# Swapping side chains on a minibinder for YbeY

The target is the endoribonuclease YbeY from Clostridia.

Target sequence: MLKVFVSADNVSVTRRYRKAAVRAAKAAAKAEGKKGRLKVNVLFTEGDSIRSLNRRFRGRDEETDVLSFPSEEKHFLGDIALSLPRAQRQAAEYCHTTEREIAFLVAHSMLHLFGYDHETERDEEKMRERQREILDKAGYRR

Starting minibinder: MRQKKTKKDKKLLKKFKKKVRKARKERRKEQGEAGFLSLEEMFEILEGVPENPEEVERLYAYFVN

This is the structural model for those sequences.
């Protein structure tokens, strides 16, 4: 049973955006068979805060729209930070709703918090397949 | 992209998680169960954990996904 806390930092988050984050996170926990009490924080950020930090702290310009901060606390997965303006731009670019993009980013982050990575081709394929399942179950198809 | 974790990287990540846990515990006294930290607060903690800029970069890379 996953409890999802949602907050925003200088951005306005509509009910639909909040729902997309909650549904995606819950679908991810269900897909991974997580049965105990778990909690996760989702923070919507303004502007290109994450992009600026990526540029500042990375040696490479690797695109990411989301940060995942894992926790050592029992029953608390950690924090997911995503840029709302970036999600809106990507949704427009990919010709789907902002809600779907939010769901994708949250599902992606949840898998990382559960320990998925993409160091091998097999890991990448497994992660992509799981993300597809999560989006379908959350009601956010292509 | 994530690089392979070293023994030192794992220690740095654990130290970061402990500092975040401590800060969140204090935040929960004020805000309730969620204990949200701002992105700025997270990065202040991150910058304070490693001994040099290269370690900060490596630690930050673990959060970028």
């Amino acid at each position: 049973m996953l409890k999802v806390f949602v907050s925003a930092d200088n951005v306005s988050v509509t009910r639909r955006y909040r729902k997309a984050a909650v549904r995606a996170a819950k679908a991810a926990a269900k897909a991974e068979g997580k049965k105990g009490r778990l909690k996760v924080n989702v923070l919507f950020t303004e502007g290109d805060s994450i992009r600026s930090l990526n540029r500042r702290f990375r040696g490479r310009d690797e695109e990411t729209d989301v940060l995942s901060f894992p926790s050592e606390e029992k029953h608390f997965l950690g924090d997911i930070a995503l840029s709302l303006p970036r999600a809106q731009r990507q949704a427009a670019e990919y010709c789907h709703t902002t809600e779907r993009e939010i769901a994708f980013l949250v599902a992606h982050s949840m898998l990382h918090l559960f320990g998925y990575d993409h160091e091998t081709e097999r890991d990448e394929e497994k992660m992509r397949e799981r993300q597809r399942e999560i989006l379908d179950k959350a009601g956010y198809r292509r | 992209m994530r690089q392979k974790k070293t023994k030192k990287d794992k220690k740095l990540l654990k130290k970061f998680k402990k500092k975040v846990r401590k800060a969140r515990k204090e935040r929960r006294k004020e805000q309730g169960e969620a204990g949200f930290l701002s992105l700025e607060e997270m990065f202040e903690i991150l910058e304070g954990v490693p001994e040099n800029p290269e370690e900060v970069e490596r630690l930050y890379a673990y959060f970028v996904n």

All structures and outcomes here are computed, with each swap's effect inferred from a predicted interface rather than measured.

## E57L

Problem: Does E57L leave predicted binding intact?

Solution: Yes, essentially untouched. In the binder's third helix, Glu57 lies against target Phe57 and Arg58. Leucine keeps only the Phe57 contact, and binder Tyr60 also loses Arg58, so the acid seems dispensable. The starting design remains the template, the best design so far, on which each variant is built.

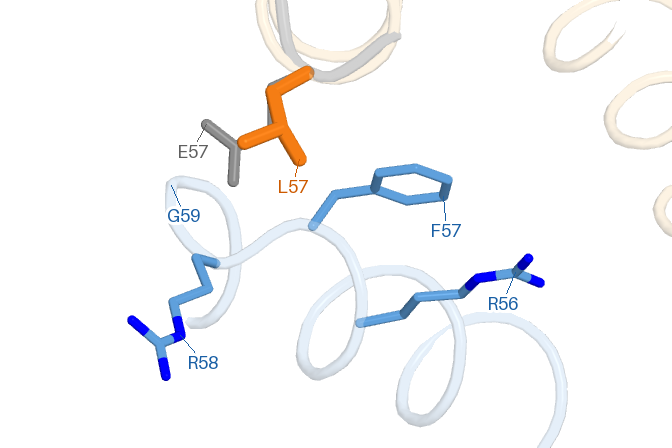
E57L near target Phe57 and Arg58, with the old side chain gray, the new one orange and target residues blue. Dashes in these pictures mark polar contacts in a single prediction; the description keeps to bonds found in a majority of the models.

## E33L/F36E/L39I

Problem: Is predicted binding increased, decreased or unchanged by E33L/F36E/L39I?

Solution: Sharply decreased, with no reliable pose. In the template's loop after helix 1, Glu33 pairs with target Lys3 and Lys39, while Phe36 covers target strand residues including Phe5, Val42 and Leu43. Binder Leu39, in helix 2, meets target Leu53 and Phe69. Removing salt bridges and putting charge on a greasy patch could both hurt, but the swaps cannot be separated.

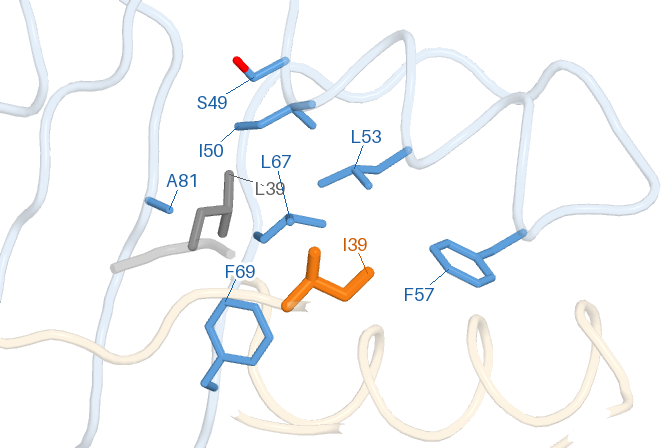
L39I laid onto the earlier pose, near target Leu53 and Phe69.

## R24Y

Problem: Is R24Y predicted to strengthen or weaken binding?

Solution: To weaken it greatly. Arg24, in the binder's first helix, forms salt bridges with target Glu73 and Asp79 and rests on Phe76. The tyrosine variant has no dependable pose, plausibly in part because a neutral ring cannot pair with those acids.

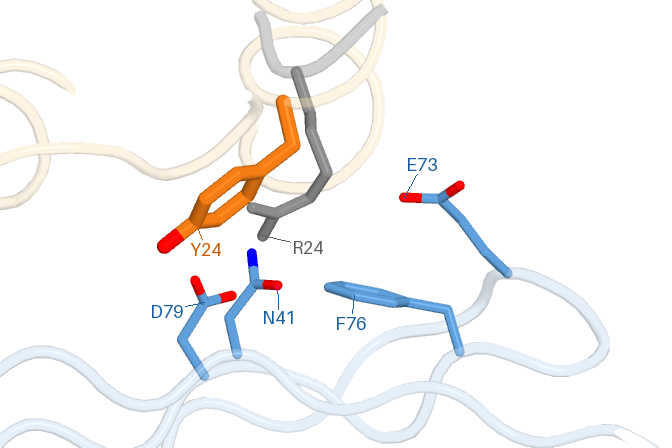
R24Y laid onto the earlier pose, near target Glu73, Phe76 and Asp79.

## V64I

Problem: Does predicted binding survive V64I?

Solution: Yes, at about the same level. Val64, in the binder's tail, touches target Thr64 and Leu67. The longer isoleucine keeps both and also reaches Arg58, with no evident benefit. The template keeps valine.

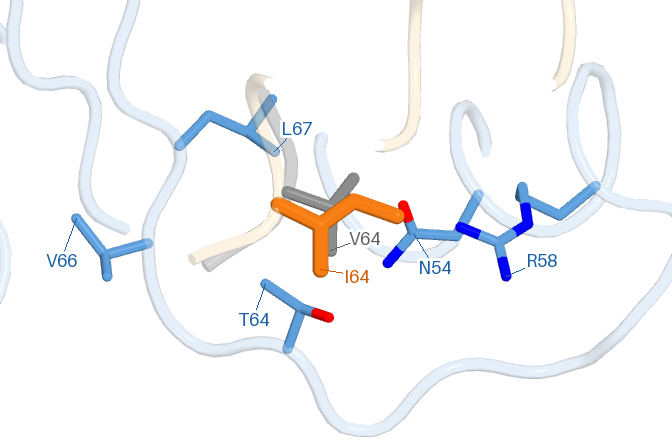
V64I beside target Arg58, Thr64 and Leu67.

## A34V

Problem: Does A34V increase, decrease or preserve predicted binding?

Solution: It decreases it. The binder's loop residue Ala34 sits on target Phe5 and makes a backbone hydrogen bond to Asn41. Valine loses both and touches Phe76 instead, while binder Arg24 loses its salt bridge to target Glu73. A branched side chain probably cannot sit as close to the strand.

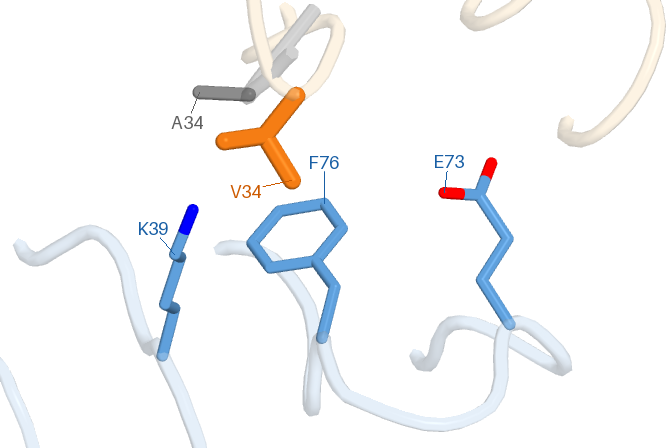
A34V near target Lys39, Glu73 and Phe76, with the old binder laid onto the new pose.

## M42F

Problem: Is M42F expected to strengthen or weaken binding?

Solution: To strengthen it. Met42, in the binder's second helix, lies against target Phe69 and Asp79. Phenylalanine keeps both partners, and binder Leu46 gains a contact with target Phe57. A rigid aromatic ring may fit against Phe69 better than flexible methionine does. This variant becomes the template.

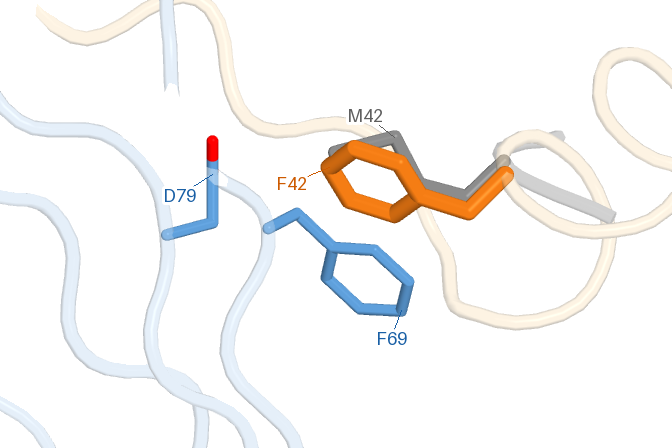
M42F beside target Phe69 and Asp79.

## K17L

Problem: Does K17L leave predicted binding intact?

Solution: Yes, with little change. Binder Lys17, in helix 1, runs along the target loop at Pro70, Ser71 and Glu72. Leucine keeps Pro70 and Glu72, suggesting that a hydrocarbon surface is enough here. Binder Arg21 loses its salt bridge to target Glu72 at no apparent net cost. The template stays.

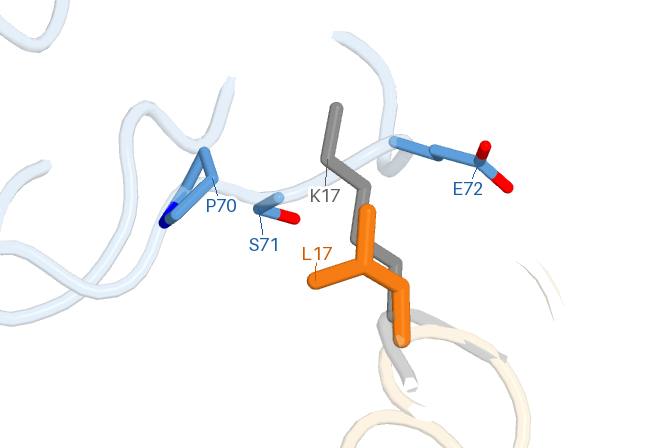
K17L along target Pro70, Ser71 and Glu72.

## F63K

Problem: How would you classify the effect of F63K on predicted binding?

Solution: As a large decrease, leaving no trustworthy pose. Phe63, ending the binder's third helix, forms a backbone-to-backbone hydrogen bond with target Ser68 and nestles against Phe69 and Pro70. Lysine has the same backbone, so the likely cause is trading a broad nonpolar ring for a charged chain.

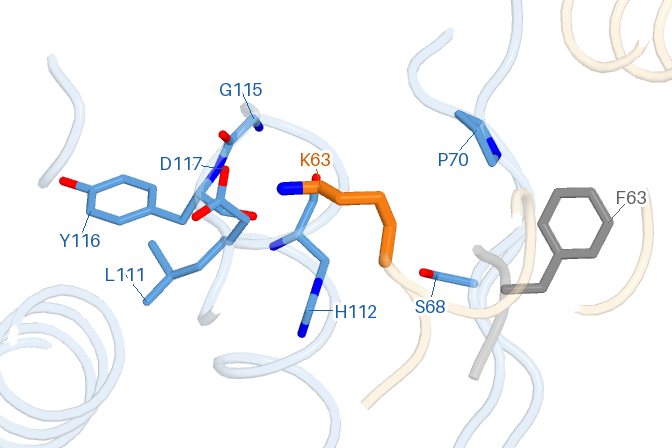
F63K laid onto the earlier pose, near target Ser68, Pro70 and His112.

## R24K

Problem: Should R24K strengthen or weaken modelled binding?

Solution: It weakens it severely. Lysine at this helix 1 position keeps the salt bridge to target Asp79 but loses Glu73 and Phe76. Positive charge alone appears insufficient: arginine's longer reach and flat, forked tip probably let it engage all of them at once.

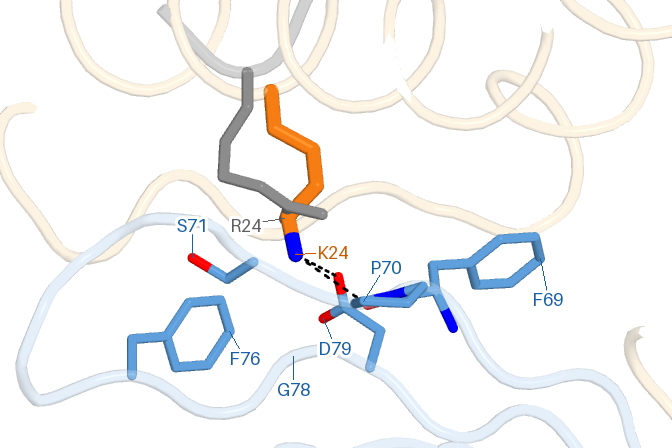
R24K near target Phe76 and Asp79, with the old binder laid onto the new pose.

## N65S

Problem: Does predicted binding hold up under N65S?

Solution: Yes, it barely moves. The binder's last residue, Asn65, hydrogen-bonds to target Val66, Ser68 and Ser109 and touches His108 and His112. The smaller serine keeps a bond to Ser68 and makes one through its backbone to His108, which seems to suffice. The template retains asparagine.

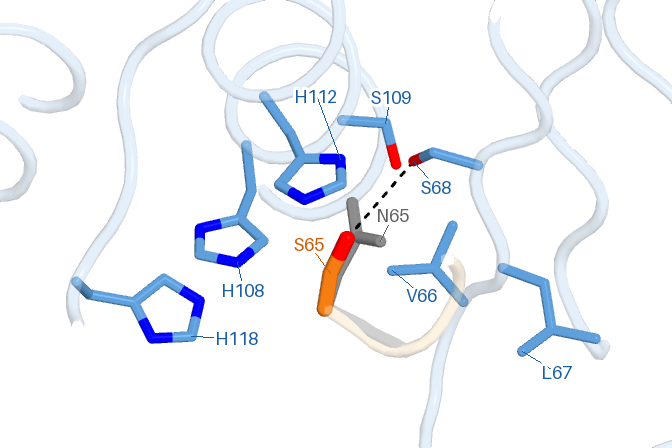
N65S near target Ser68, His108 and His112.

## E33K/L39E/F63L

Problem: With E33K/L39E/F63L, is predicted binding increased, decreased or unchanged?

Solution: Greatly decreased. Reversing the charge at binder loop position 33 ends the salt bridges to target Lys3 and Lys39. In helix 2, Glu39 abandons leucine's contacts with target Leu53, Phe69 and Ala81, bonding to the backbone around Ser49 but approaching the like-charged Asp9. Binder Leu63 holds target Ser68 and Phe69 but loses Pro70. Any of these could contribute.

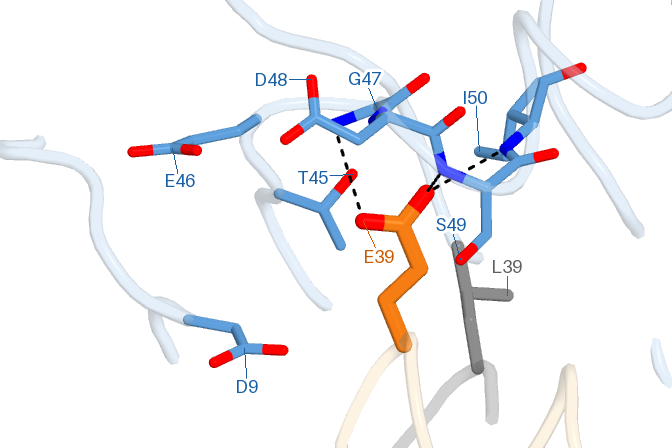
L39E near target Asp9, Thr45 and Ser49.

## L39Y/F42Q/L46S

Problem: Is L39Y/F42Q/L46S predicted to strengthen or weaken binding?

Solution: To weaken it drastically, and no credible pose emerges. These residues form a nonpolar face on the binder's second helix, with Leu39 and Phe42 on target Phe69 and Leu46 on target Phe57. Making that face more polar probably spoils its packing, though no one swap can be blamed.

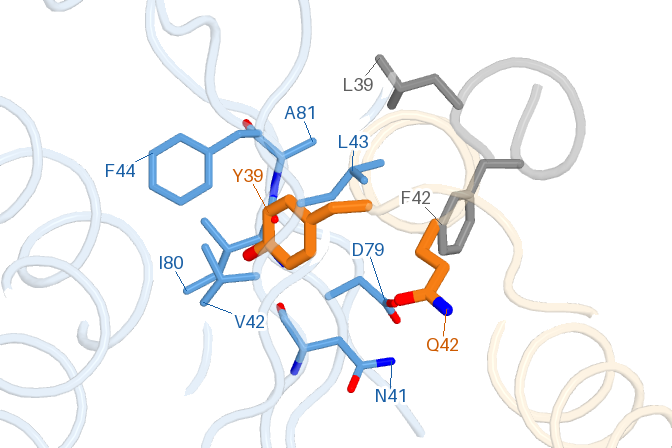
L39Y and F42Q laid onto the earlier pose, near target Leu43, Asp79 and Ala81.

## K14E/Y60F/A61G

Problem: Does K14E/Y60F/A61G leave predicted binding intact?

Solution: No, it impairs it badly, and the pose shifts. Binder Tyr60, in helix 3, hydrogen-bonds to target Asn54 and lies against Phe57, Arg58 and Leu67; phenylalanine ends up at Ser68 and Phe69 instead. Binder Lys14, in helix 1, and Ala61 only graze the target to begin with. The missing hydroxyl may matter, but glycine could also loosen the helix.

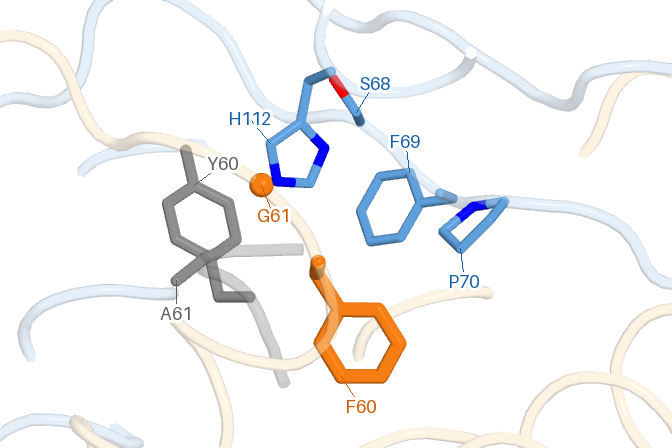
Y60F and A61G near target Ser68, Phe69 and His112, with the old binder laid onto the new pose.

## K17N/R24I/E47W

Problem: Does K17N/R24I/E47W raise, lower or preserve predicted binding?

Solution: It lowers it. In the binder's first helix, Asn17 hydrogen-bonds to target Glu72 but loses Pro70, and Ile24 merely brushes Glu73 and Phe76, without arginine's salt bridges. In helix 2, Trp47 keeps target Phe57 but gives up glutamate's bridge to Arg56. Lost charge pairs are a plausible cause. The contacts do not establish why the drop is milder than with either single swap of Arg24.

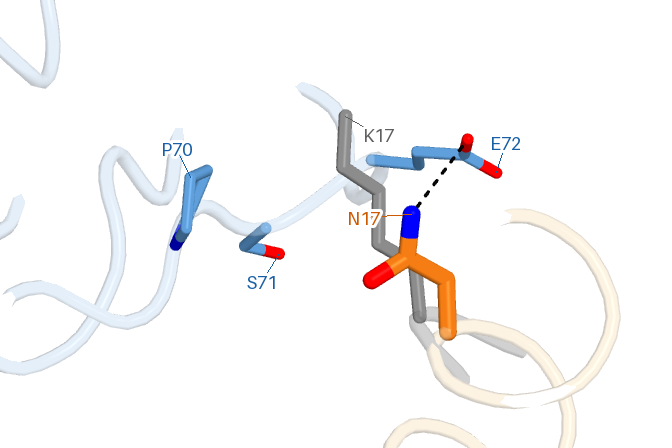
K17N beside target Pro70, Ser71 and Glu72.

## L39K/E47A/F63D

Problem: Is L39K/E47A/F63D expected to strengthen or weaken binding?

Solution: To weaken it greatly, with no convincing pose. Charges replace binder Leu39 and Phe63, which both meet target Phe69, and alanine cannot reproduce binder Glu47's salt bridge to target Arg56. Burying charge is costly and may explain the result, although the individual effects are unknown.

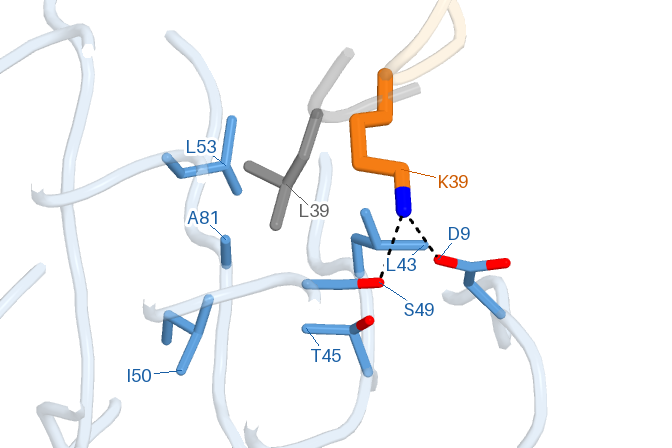
L39K near target Thr45, Leu53 and Ala81.

## K7E

Problem: Does predicted binding withstand K7E?

Solution: Yes, it is about the same. Neither lysine nor glutamate at this early position in the binder's first helix makes lasting contact with the target, which probably explains the tolerance. Binder Phe43 trades target Leu67 and Phe69 for Arg56 without a clear net effect. The template is unchanged.

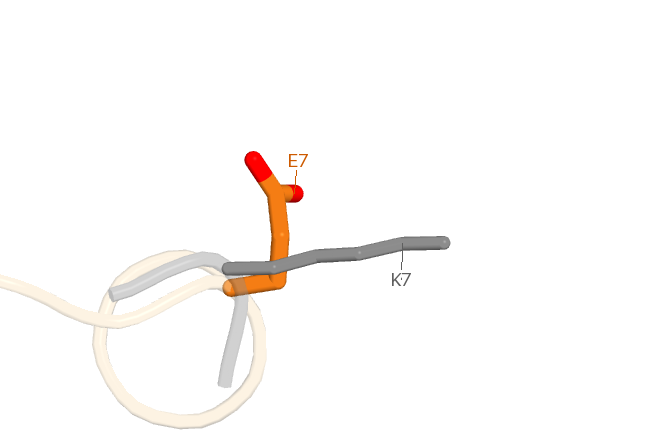
K7E, with no target residue close enough to be drawn.

## Y60E

Problem: Is predicted binding increased, decreased or unchanged by Y60E?

Solution: Decreased. Glutamate in the binder's third helix gains a salt bridge to target Arg58 and still touches Phe57, but loses the Asn54 hydrogen bond and the Leu67 contact. Binder Leu46 also leaves target Phe57. The new charge pair apparently cannot replace tyrosine's combination of ring and hydroxyl.

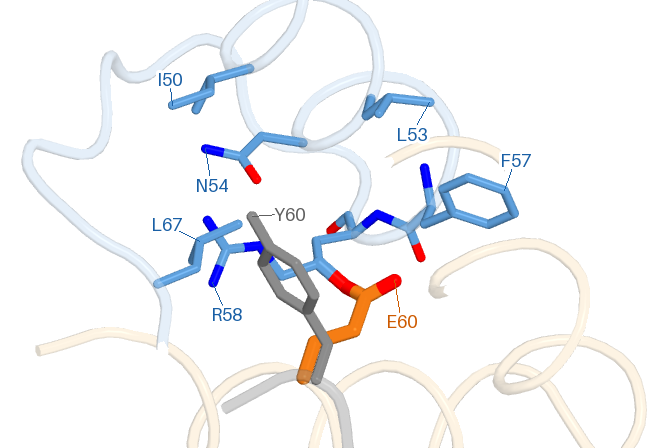
Y60E near target Asn54, Phe57, Arg58 and Leu67.

## R21N/R24Y/E33G

Problem: Should R21N/R24Y/E33G strengthen or weaken modelled binding?

Solution: It weakens it severely, leaving the pose unresolved. The swaps remove the charges that pair binder Arg21 with target Glu72, binder Arg24 with target Glu73 and Asp79, and binder Glu33 with target Lys3 and Lys39. R24Y alone causes a large drop on the earlier template, so it may be sufficient here.

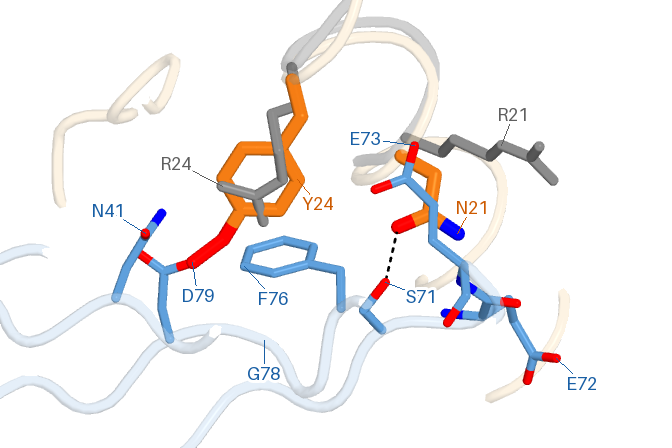
R24Y and R21N laid onto the earlier pose, near target Glu72, Glu73 and Asp79.

## K17L/Y62F/N65S

Problem: Does K17L/Y62F/N65S leave predicted binding intact?

Solution: Yes, and it improves it. Binder Leu17 rests on target Pro70 and Glu72, while binder Ser65 hydrogen-bonds to target Ser68 and touches His108 and His112. In helix 3, Phe62 only skims target Ser68, as tyrosine does. Target Leu53 gains binder Tyr60 but loses binder Leu39.

The contacts offer no clear reason for the gain. K17L and N65S each change little alone, but Y62F is never tested separately, so the credit belongs to the combination. This variant becomes the template.

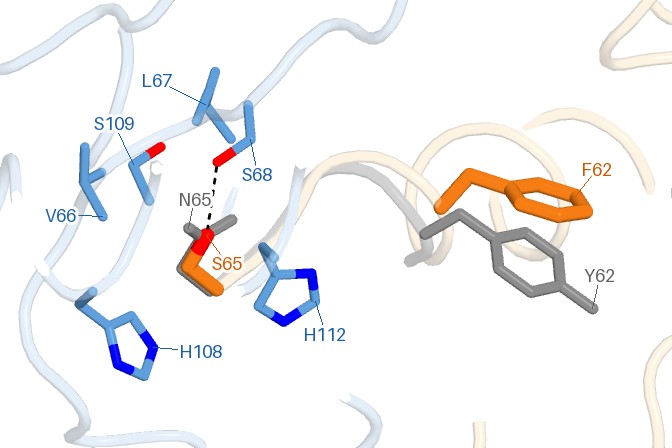
N65S and Y62F near target Ser68, His108 and His112.

## What YbeY wants from a binder

The best design carries K17L/M42F/Y62F/N65S. It has a confidently modelled interface and is predicted to bind far better than the starting design.

Final sequence: MRQKKTKKDKKLLKKFLKKVRKARKERRKEQGEAGFLSLEEFFEILEGVPENPEEVERLYAFFVS

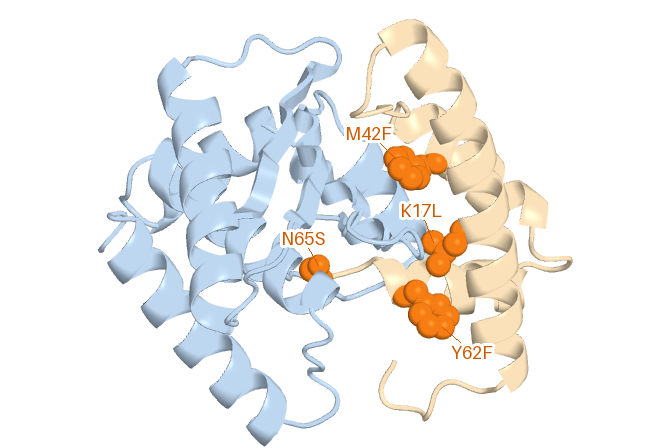
The final complex, with the target pale blue, the binder pale orange and side chains that differ from the start as orange spheres.

The predictions favor arginine at binder position 24, spanning target Glu73 and Asp79, and phenylalanine at binder positions 42 and 63, both against target Phe69. They also favor tyrosine at 60, bonding to target Asn54, and a small alanine at 34, close to target Phe5.

They support keeping binder Phe36 and Leu39 nonpolar and Glu33 and Glu47 acidic, although those positions change only in combinations. Binder positions 7, 17, 57, 64 and 65 tolerate the single swaps tried.

The modelled interface argues against charges on the nonpolar contact surfaces, added bulk at position 34, and replacing Arg24, even with lysine.